Mutations in a minibinder against ribosomal protein uL23

The target is uL23, a protein of the large ribosomal subunit, from Roseiflexus castenholzii.

Target sequence: MNAHQIIIRPLITEKNTNLMRFNKYSFEVDRNATKQQIKRAIEEIFSVRVTAVHTMNVRGKLRRRGRQYGYTPDWKKAIVTLAEGDRIDLFEGA

Starting binder, 94 residues: DDDDLDEEIEREFRKFLRELEEELKNKDKNIVKDLKKLIKDFAKKFKKNPSPLLASLLFHLVVARKALSKKNPDPEKIVSYFKSRAEDSMEYYQ

The site brings together three stretches of the target: His4 to Ile12 near the N terminus, Glu44 to Ser47 at the end of a helix, and the C-terminal tail from Leu90 to Ala94. It is largely hydrophobic, with charges at Arg9 and Glu44. The starting binder lays its third helix across this surface, with its second helix by the tail and its fourth by the N-terminal stretch. All structures and effects on binding described here are computed, and none has been measured.

The first candidate, F59E, is predicted to impair binding severely. Binder Phe59, in the third helix, rests against target Ile7, Arg9, Pro10, Ile45 and Phe46, whereas with glutamate the model finds no reliable arrangement of the complex. The likely cost is placing a charge where an aromatic ring fills a hydrophobic hollow.

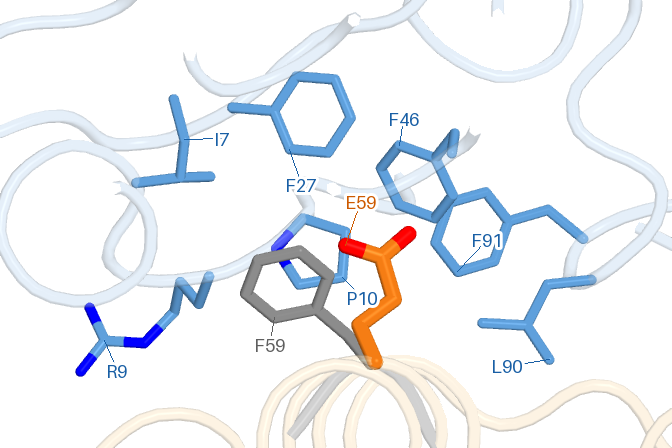
F59E laid onto the earlier design's pose, with the old side chain gray, the new one orange and target residues, including Ile7, Pro10 and Phe46, blue. Here and below, any dashes link polar atoms that lie close in one sampled model; some don't hold up in repeat predictions, and the text doesn't count them.

D88E leaves predicted binding essentially unchanged. In the fourth helix, aspartate and glutamate both only graze target Arg9, so the longer acid seems to add nothing.

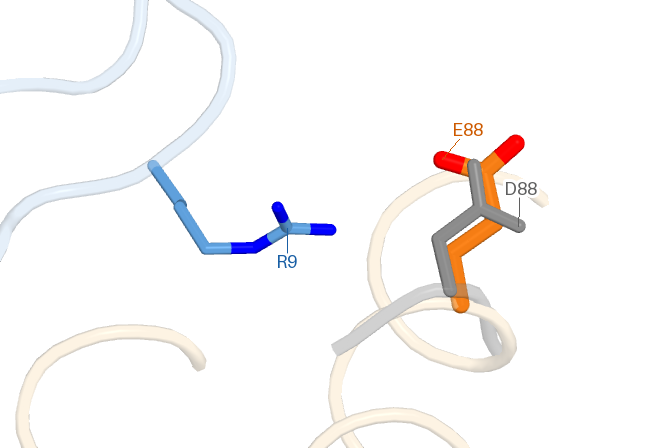
D88E beside target Arg9.

With P52M, predicted affinity is far lower. Binder Pro52 sits at the start of the third helix in slight contact with target Ile12, and the methionine variant cannot be placed on the target with confidence. So small a contact does not explain the loss.

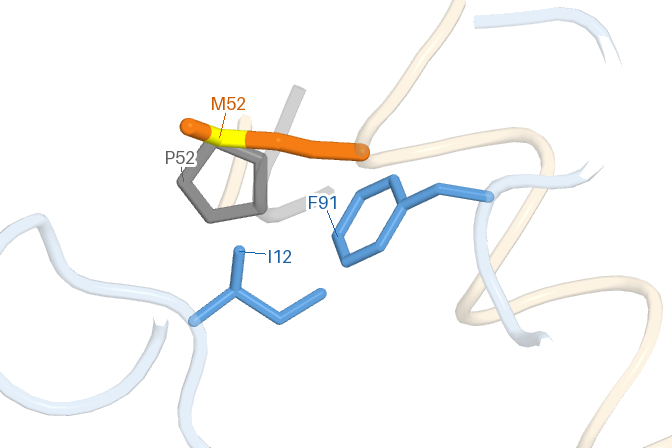
P52M with target Ile12 and Phe91.

P52A also makes the design much less likely to bind, by the model. The light touch on target Ile12 again gives way to an uncertain pose. Since small and large replacements both suffer, proline may matter for shaping the start of the helix.

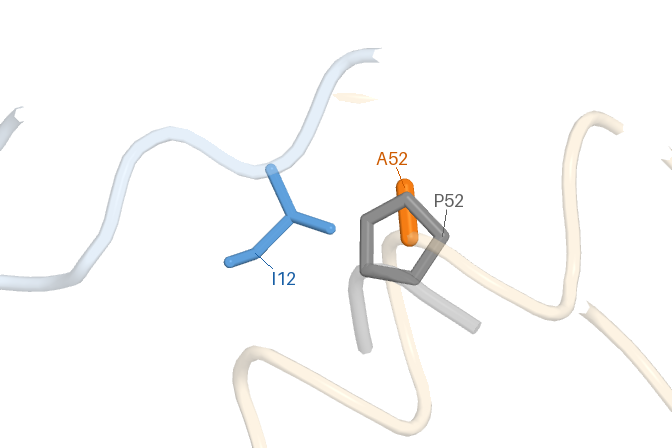
P52A next to target Ile12.

Y92H is predicted to improve binding, and it replaces the starting design as the running best. Both rings lie against target Arg9 from the fourth helix. Elsewhere, binder His60 loses its hydrogen bond to the backbone of target Ile8, and binder Tyr81 loses contact with target Gln5. The smaller ring may fit more easily, but the contacts do not account for the gain.

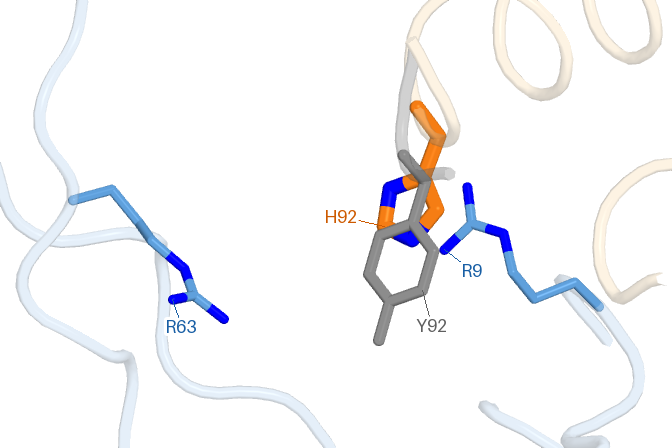
Y92H with target Arg9 and Arg63.

V62I, made on the Y92H design, reduces predicted binding. Either side chain meets target Leu90 from the third helix. Binder His60, Arg85 and Tyr93 gain contacts with the target's N-terminal stretch, but binder Phe46 and Pro50 lose theirs with the tip of the tail, Gly93 and Ala94. The added bulk may nudge the tail out of place.

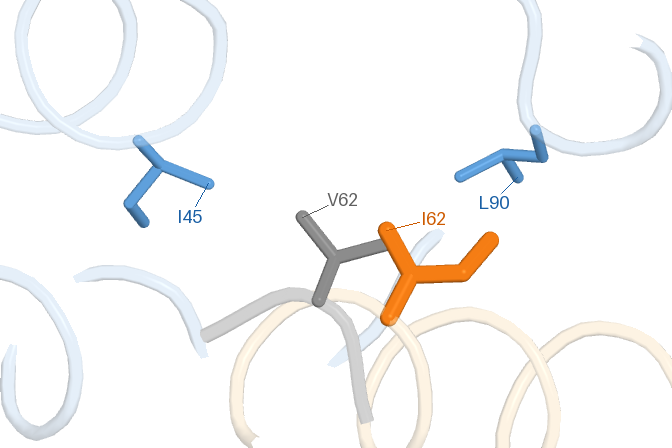
V62I with target Ile45 and Leu90.

For R85E, predicted affinity is lower. Binder Arg85, in the fourth helix, brushes target His4, while glutamate makes no lasting contact. Reversing the charge also removes a long hydrogen-bond donor near the target's backbone carbonyls, which could explain the decline.

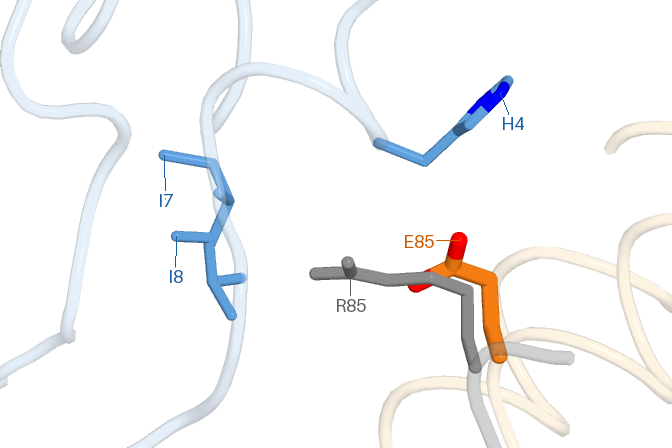
R85E near target His4, Ile7 and Ile8.

S56I is predicted to impair binding. Serine in the third helix lightly touches target Arg9 and Pro10, whereas isoleucine leans on target Ile12, as binder Pro52 now does too. Binder Phe46, Phe59 and His92 lose contact with target Ala94, Ile45 and Arg9, respectively, suggesting that the branched side chain changes how the binder sits.

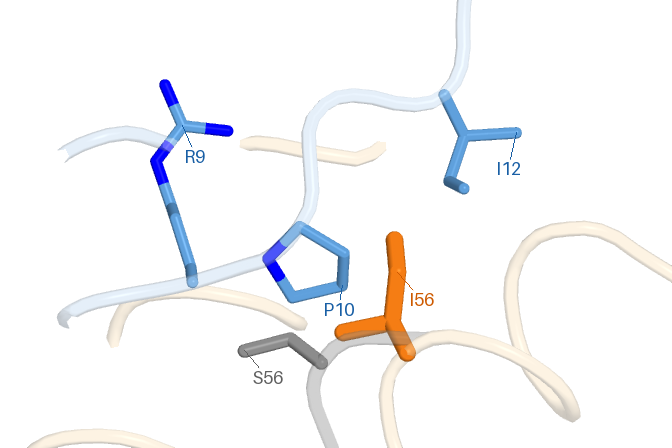
S56I among target Arg9, Pro10 and Ile12.

The V63E candidate is less likely to bind, by the model. Valine in the third helix contacts target His4 and Ile45. Glutamate stays against His4 and hydrogen-bonds to it but gives up Ile45, and the binder also releases the tip of the target's tail. New polar contacts here and nearby apparently do not repay the lost nonpolar packing.

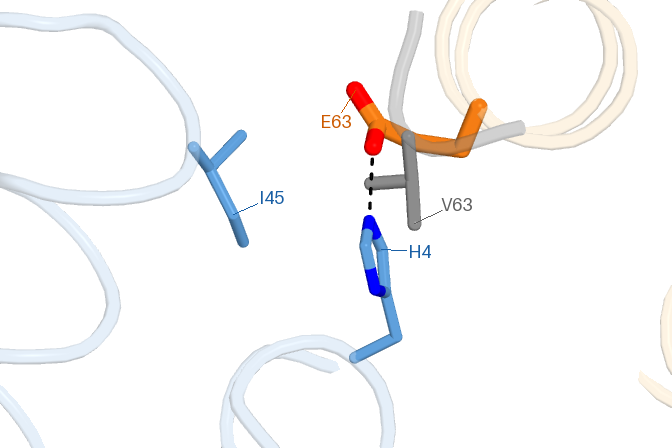
V63E with target His4 and Ile45.

Predicted binding is reduced with L58T. Leucine in the third helix lies against target Leu90, and threonine touches both Leu90 and Phe91. Binder Ala43 also reaches target Phe91, but binder Phe46 and Pro50 part from the tail's tip. The tail seems to settle less favorably around the shorter, more polar residue.

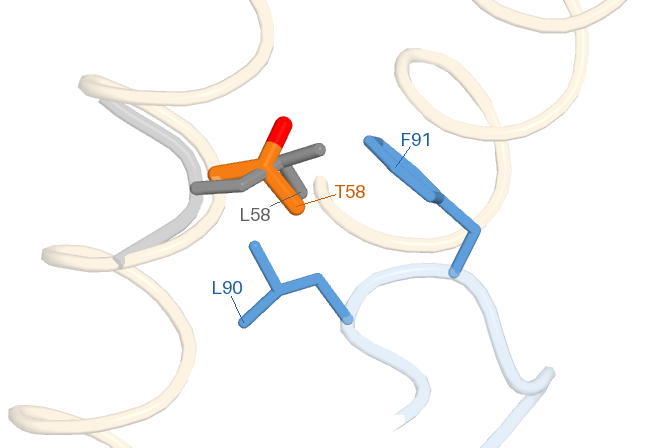
L58T beside target Leu90 and Phe91.

S89D gives higher predicted affinity and joins Y92H in the running best. Serine has no stable target contact, while aspartate forms a salt bridge from the fourth helix to target Arg9. Binder Tyr93 now rests on that arginine too, and binder Arg85 hydrogen-bonds to the backbone of target His4. The charge pair plausibly anchors this helix.

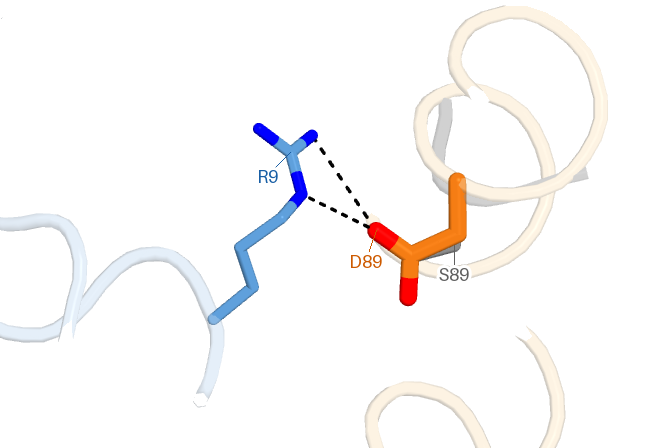
S89D and target Arg9.

On the Y92H+S89D design, L58I is predicted to impair binding. Like threonine, isoleucine adds target Phe91 to leucine's contact with Leu90, while binder Phe46 and Pro50 lose target Ala94. Isoleucine is as hydrophobic as leucine, so shape is the likelier issue: both replacements branch right next to the backbone.

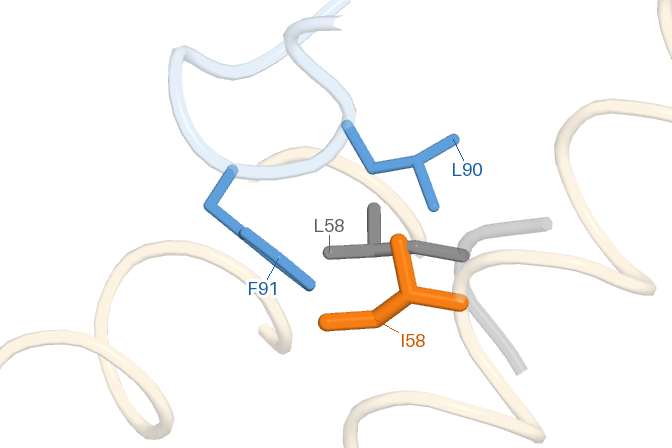
L58I beside target Leu90 and Phe91.

V62I, now in the presence of S89D, lowers predicted affinity. The contact with target Leu90 persists, and binder Ala43 and Lys47 pick up target Phe91. However, binder Ala55 loses that ring, and binder Phe46 and Pro50 lose target Ala94, again pointing to a displaced tail.

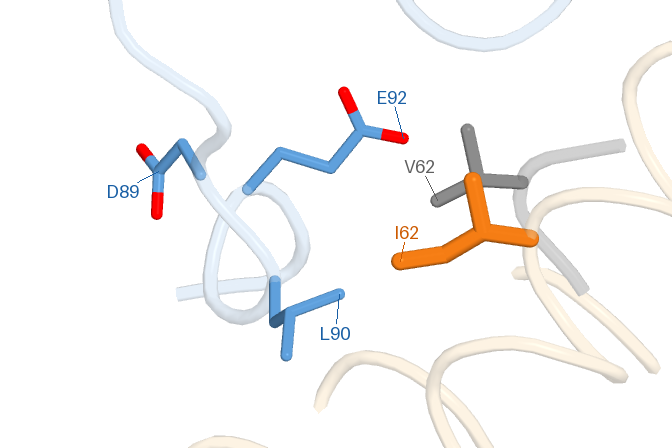
V62I with target Asp89, Leu90 and Glu92.

H60F reduces predicted binding. Histidine and phenylalanine alike only skim target Ile8 from the third helix, so the larger ring finds no extra packing. Meanwhile binder Asp88 loses a salt bridge to target Arg9, and binder His92 loses contact with the same residue. Phenylalanine may disturb the neighboring fourth helix.

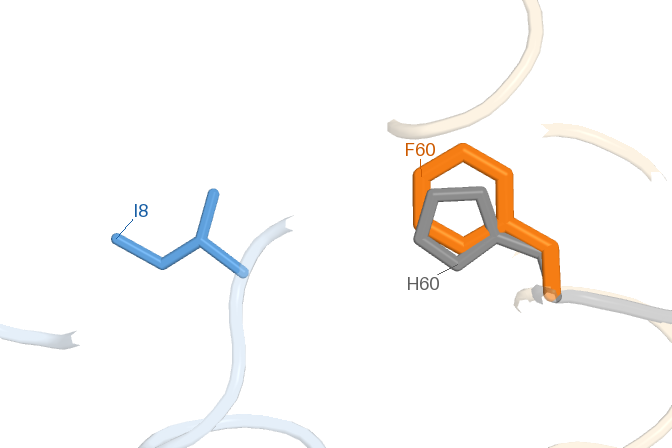
H60F near target Ile8.

Y81M makes the design more likely to bind, by the model, and is carried forward. Tyrosine in the fourth helix contacts target His4 and Gln5 and hydrogen-bonds to the His4 backbone; methionine keeps the packing without that bond. Binder His60 and Arg85 close in on target His4, and Arg85 bonds to the backbone of target Gln5, although binder Tyr93 leaves target Arg9. The slimmer, flexible side chain may make room for its neighbors.

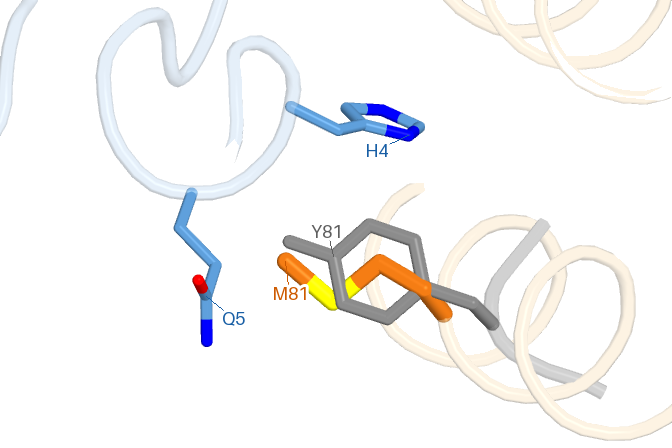
Y81M with target His4 and Gln5.

Adding L54A to Y92H+S89D+Y81M sharply lowers predicted affinity. Neither residue at this third-helix position holds a contact with the target. Yet binder Pro50 and Leu58 move onto target Phe91, and contacts with target Gly93 and Ala94 are lost. Leu54 may support the part of the binder's own fold that receives the tail.

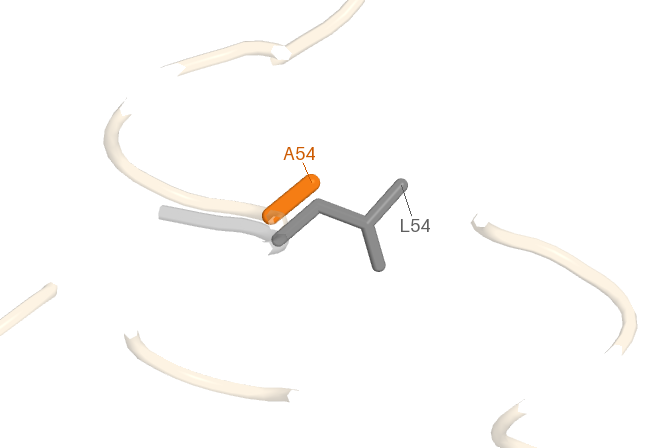
L54A, with no target residue close enough to be drawn.

With A67E, predicted binding is about the same, and the running best keeps alanine. Binder Ala67, in the third helix, makes no steady contact, and glutamate only just reaches target Asn2 and His4, as might be expected at the rim of the interface.

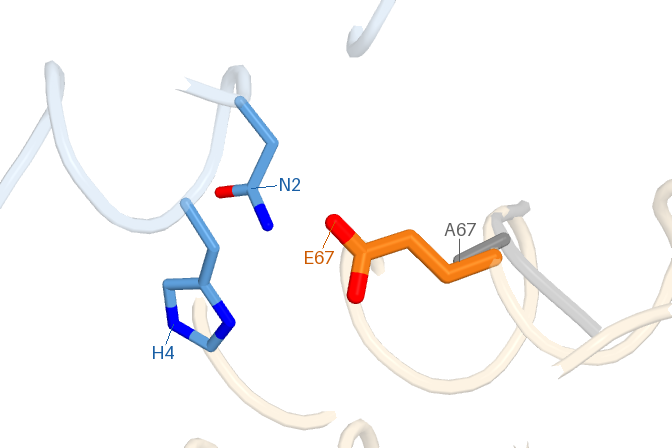
A67E near target Asn2 and His4.

R65K has no clear effect on predicted affinity and is not retained. Neither basic side chain engages the target from this point on the third helix. Binder Tyr93 regains target Arg9, without evident benefit.

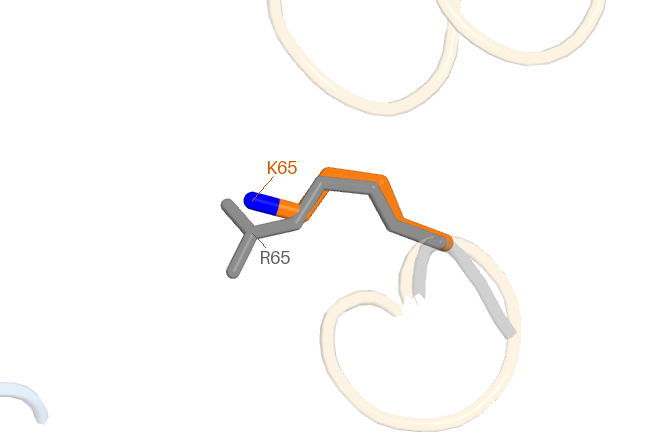
R65K, with no target residue near enough to show.

V62I on the design carrying Y81M is predicted to impair binding. Isoleucine meets target Leu90 as valine does, but binder Phe46 loses target Gly93 and Ala94, and binder Pro50 loses Gly93. The same trend in three backgrounds suggests there is little room for an extra carbon.

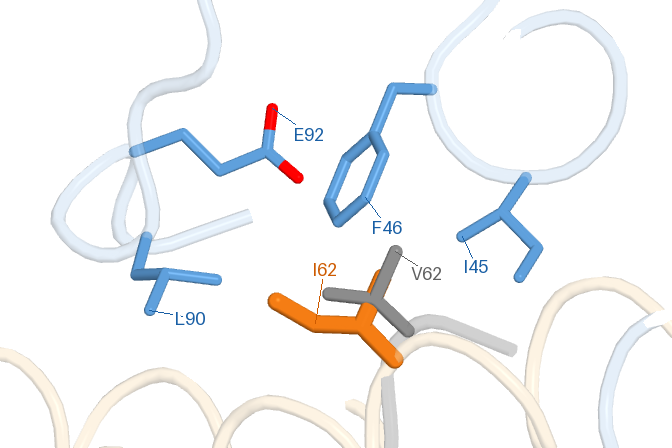
V62I with target Ile45, Phe46, Leu90 and Glu92.

The best design overall is Y81M+S89D+Y92H, with a confidently modelled interface and much higher predicted affinity than the start. All three mutations lie in the fourth helix.

Final sequence: DDDDLDEEIEREFRKFLRELEEELKNKDKNIVKDLKKLIKDFAKKFKKNPSPLLASLLFHLVVARKALSKKNPDPEKIVSMFKSRAEDDMEHYQ

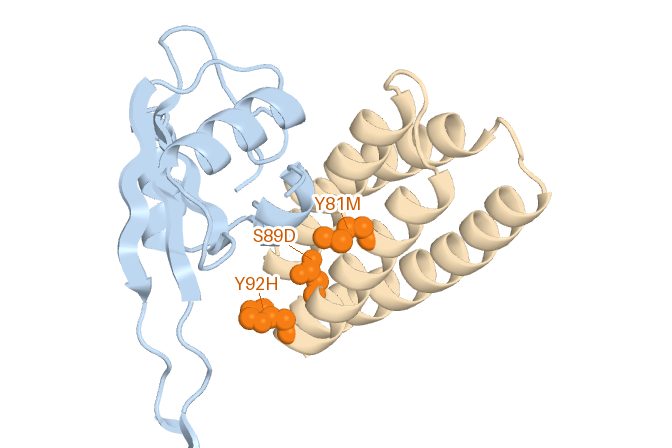
The final complex, with the target pale blue, the binder pale orange and the side chains changed by Y81M+S89D+Y92H as orange spheres.

The predictions favor a closely fitted hydrophobic center on the binder's third helix: aromatic Phe59 among target Ile7, Pro10, Ile45 and Phe46, nonpolar Val63 on target His4 and Ile45, Leu58 and Val62 on target Leu90, and a small residue at position 56. Binder Phe46 and Pro50 hold the tip of the target's tail, and many candidates with lower predicted affinity loosen that hold even while gaining contacts elsewhere. Binder Pro52 and Leu54 appear worth keeping despite little or no direct contact.

Around that center, the model prefers an acid at binder position 89 and histidine over tyrosine at 92, both facing target Arg9. Near target His4 it prefers methionine over tyrosine at 81, with binder His60 and Arg85 supplying hydrogen bonds. Binder Lys66 and Lys70 pair with target Ser47 and Glu44, though no mutation tests them. The predictions argue against acids at binder positions 59, 63 and 85, beta-branched residues at 56 and 58, isoleucine at 62 and phenylalanine at 60.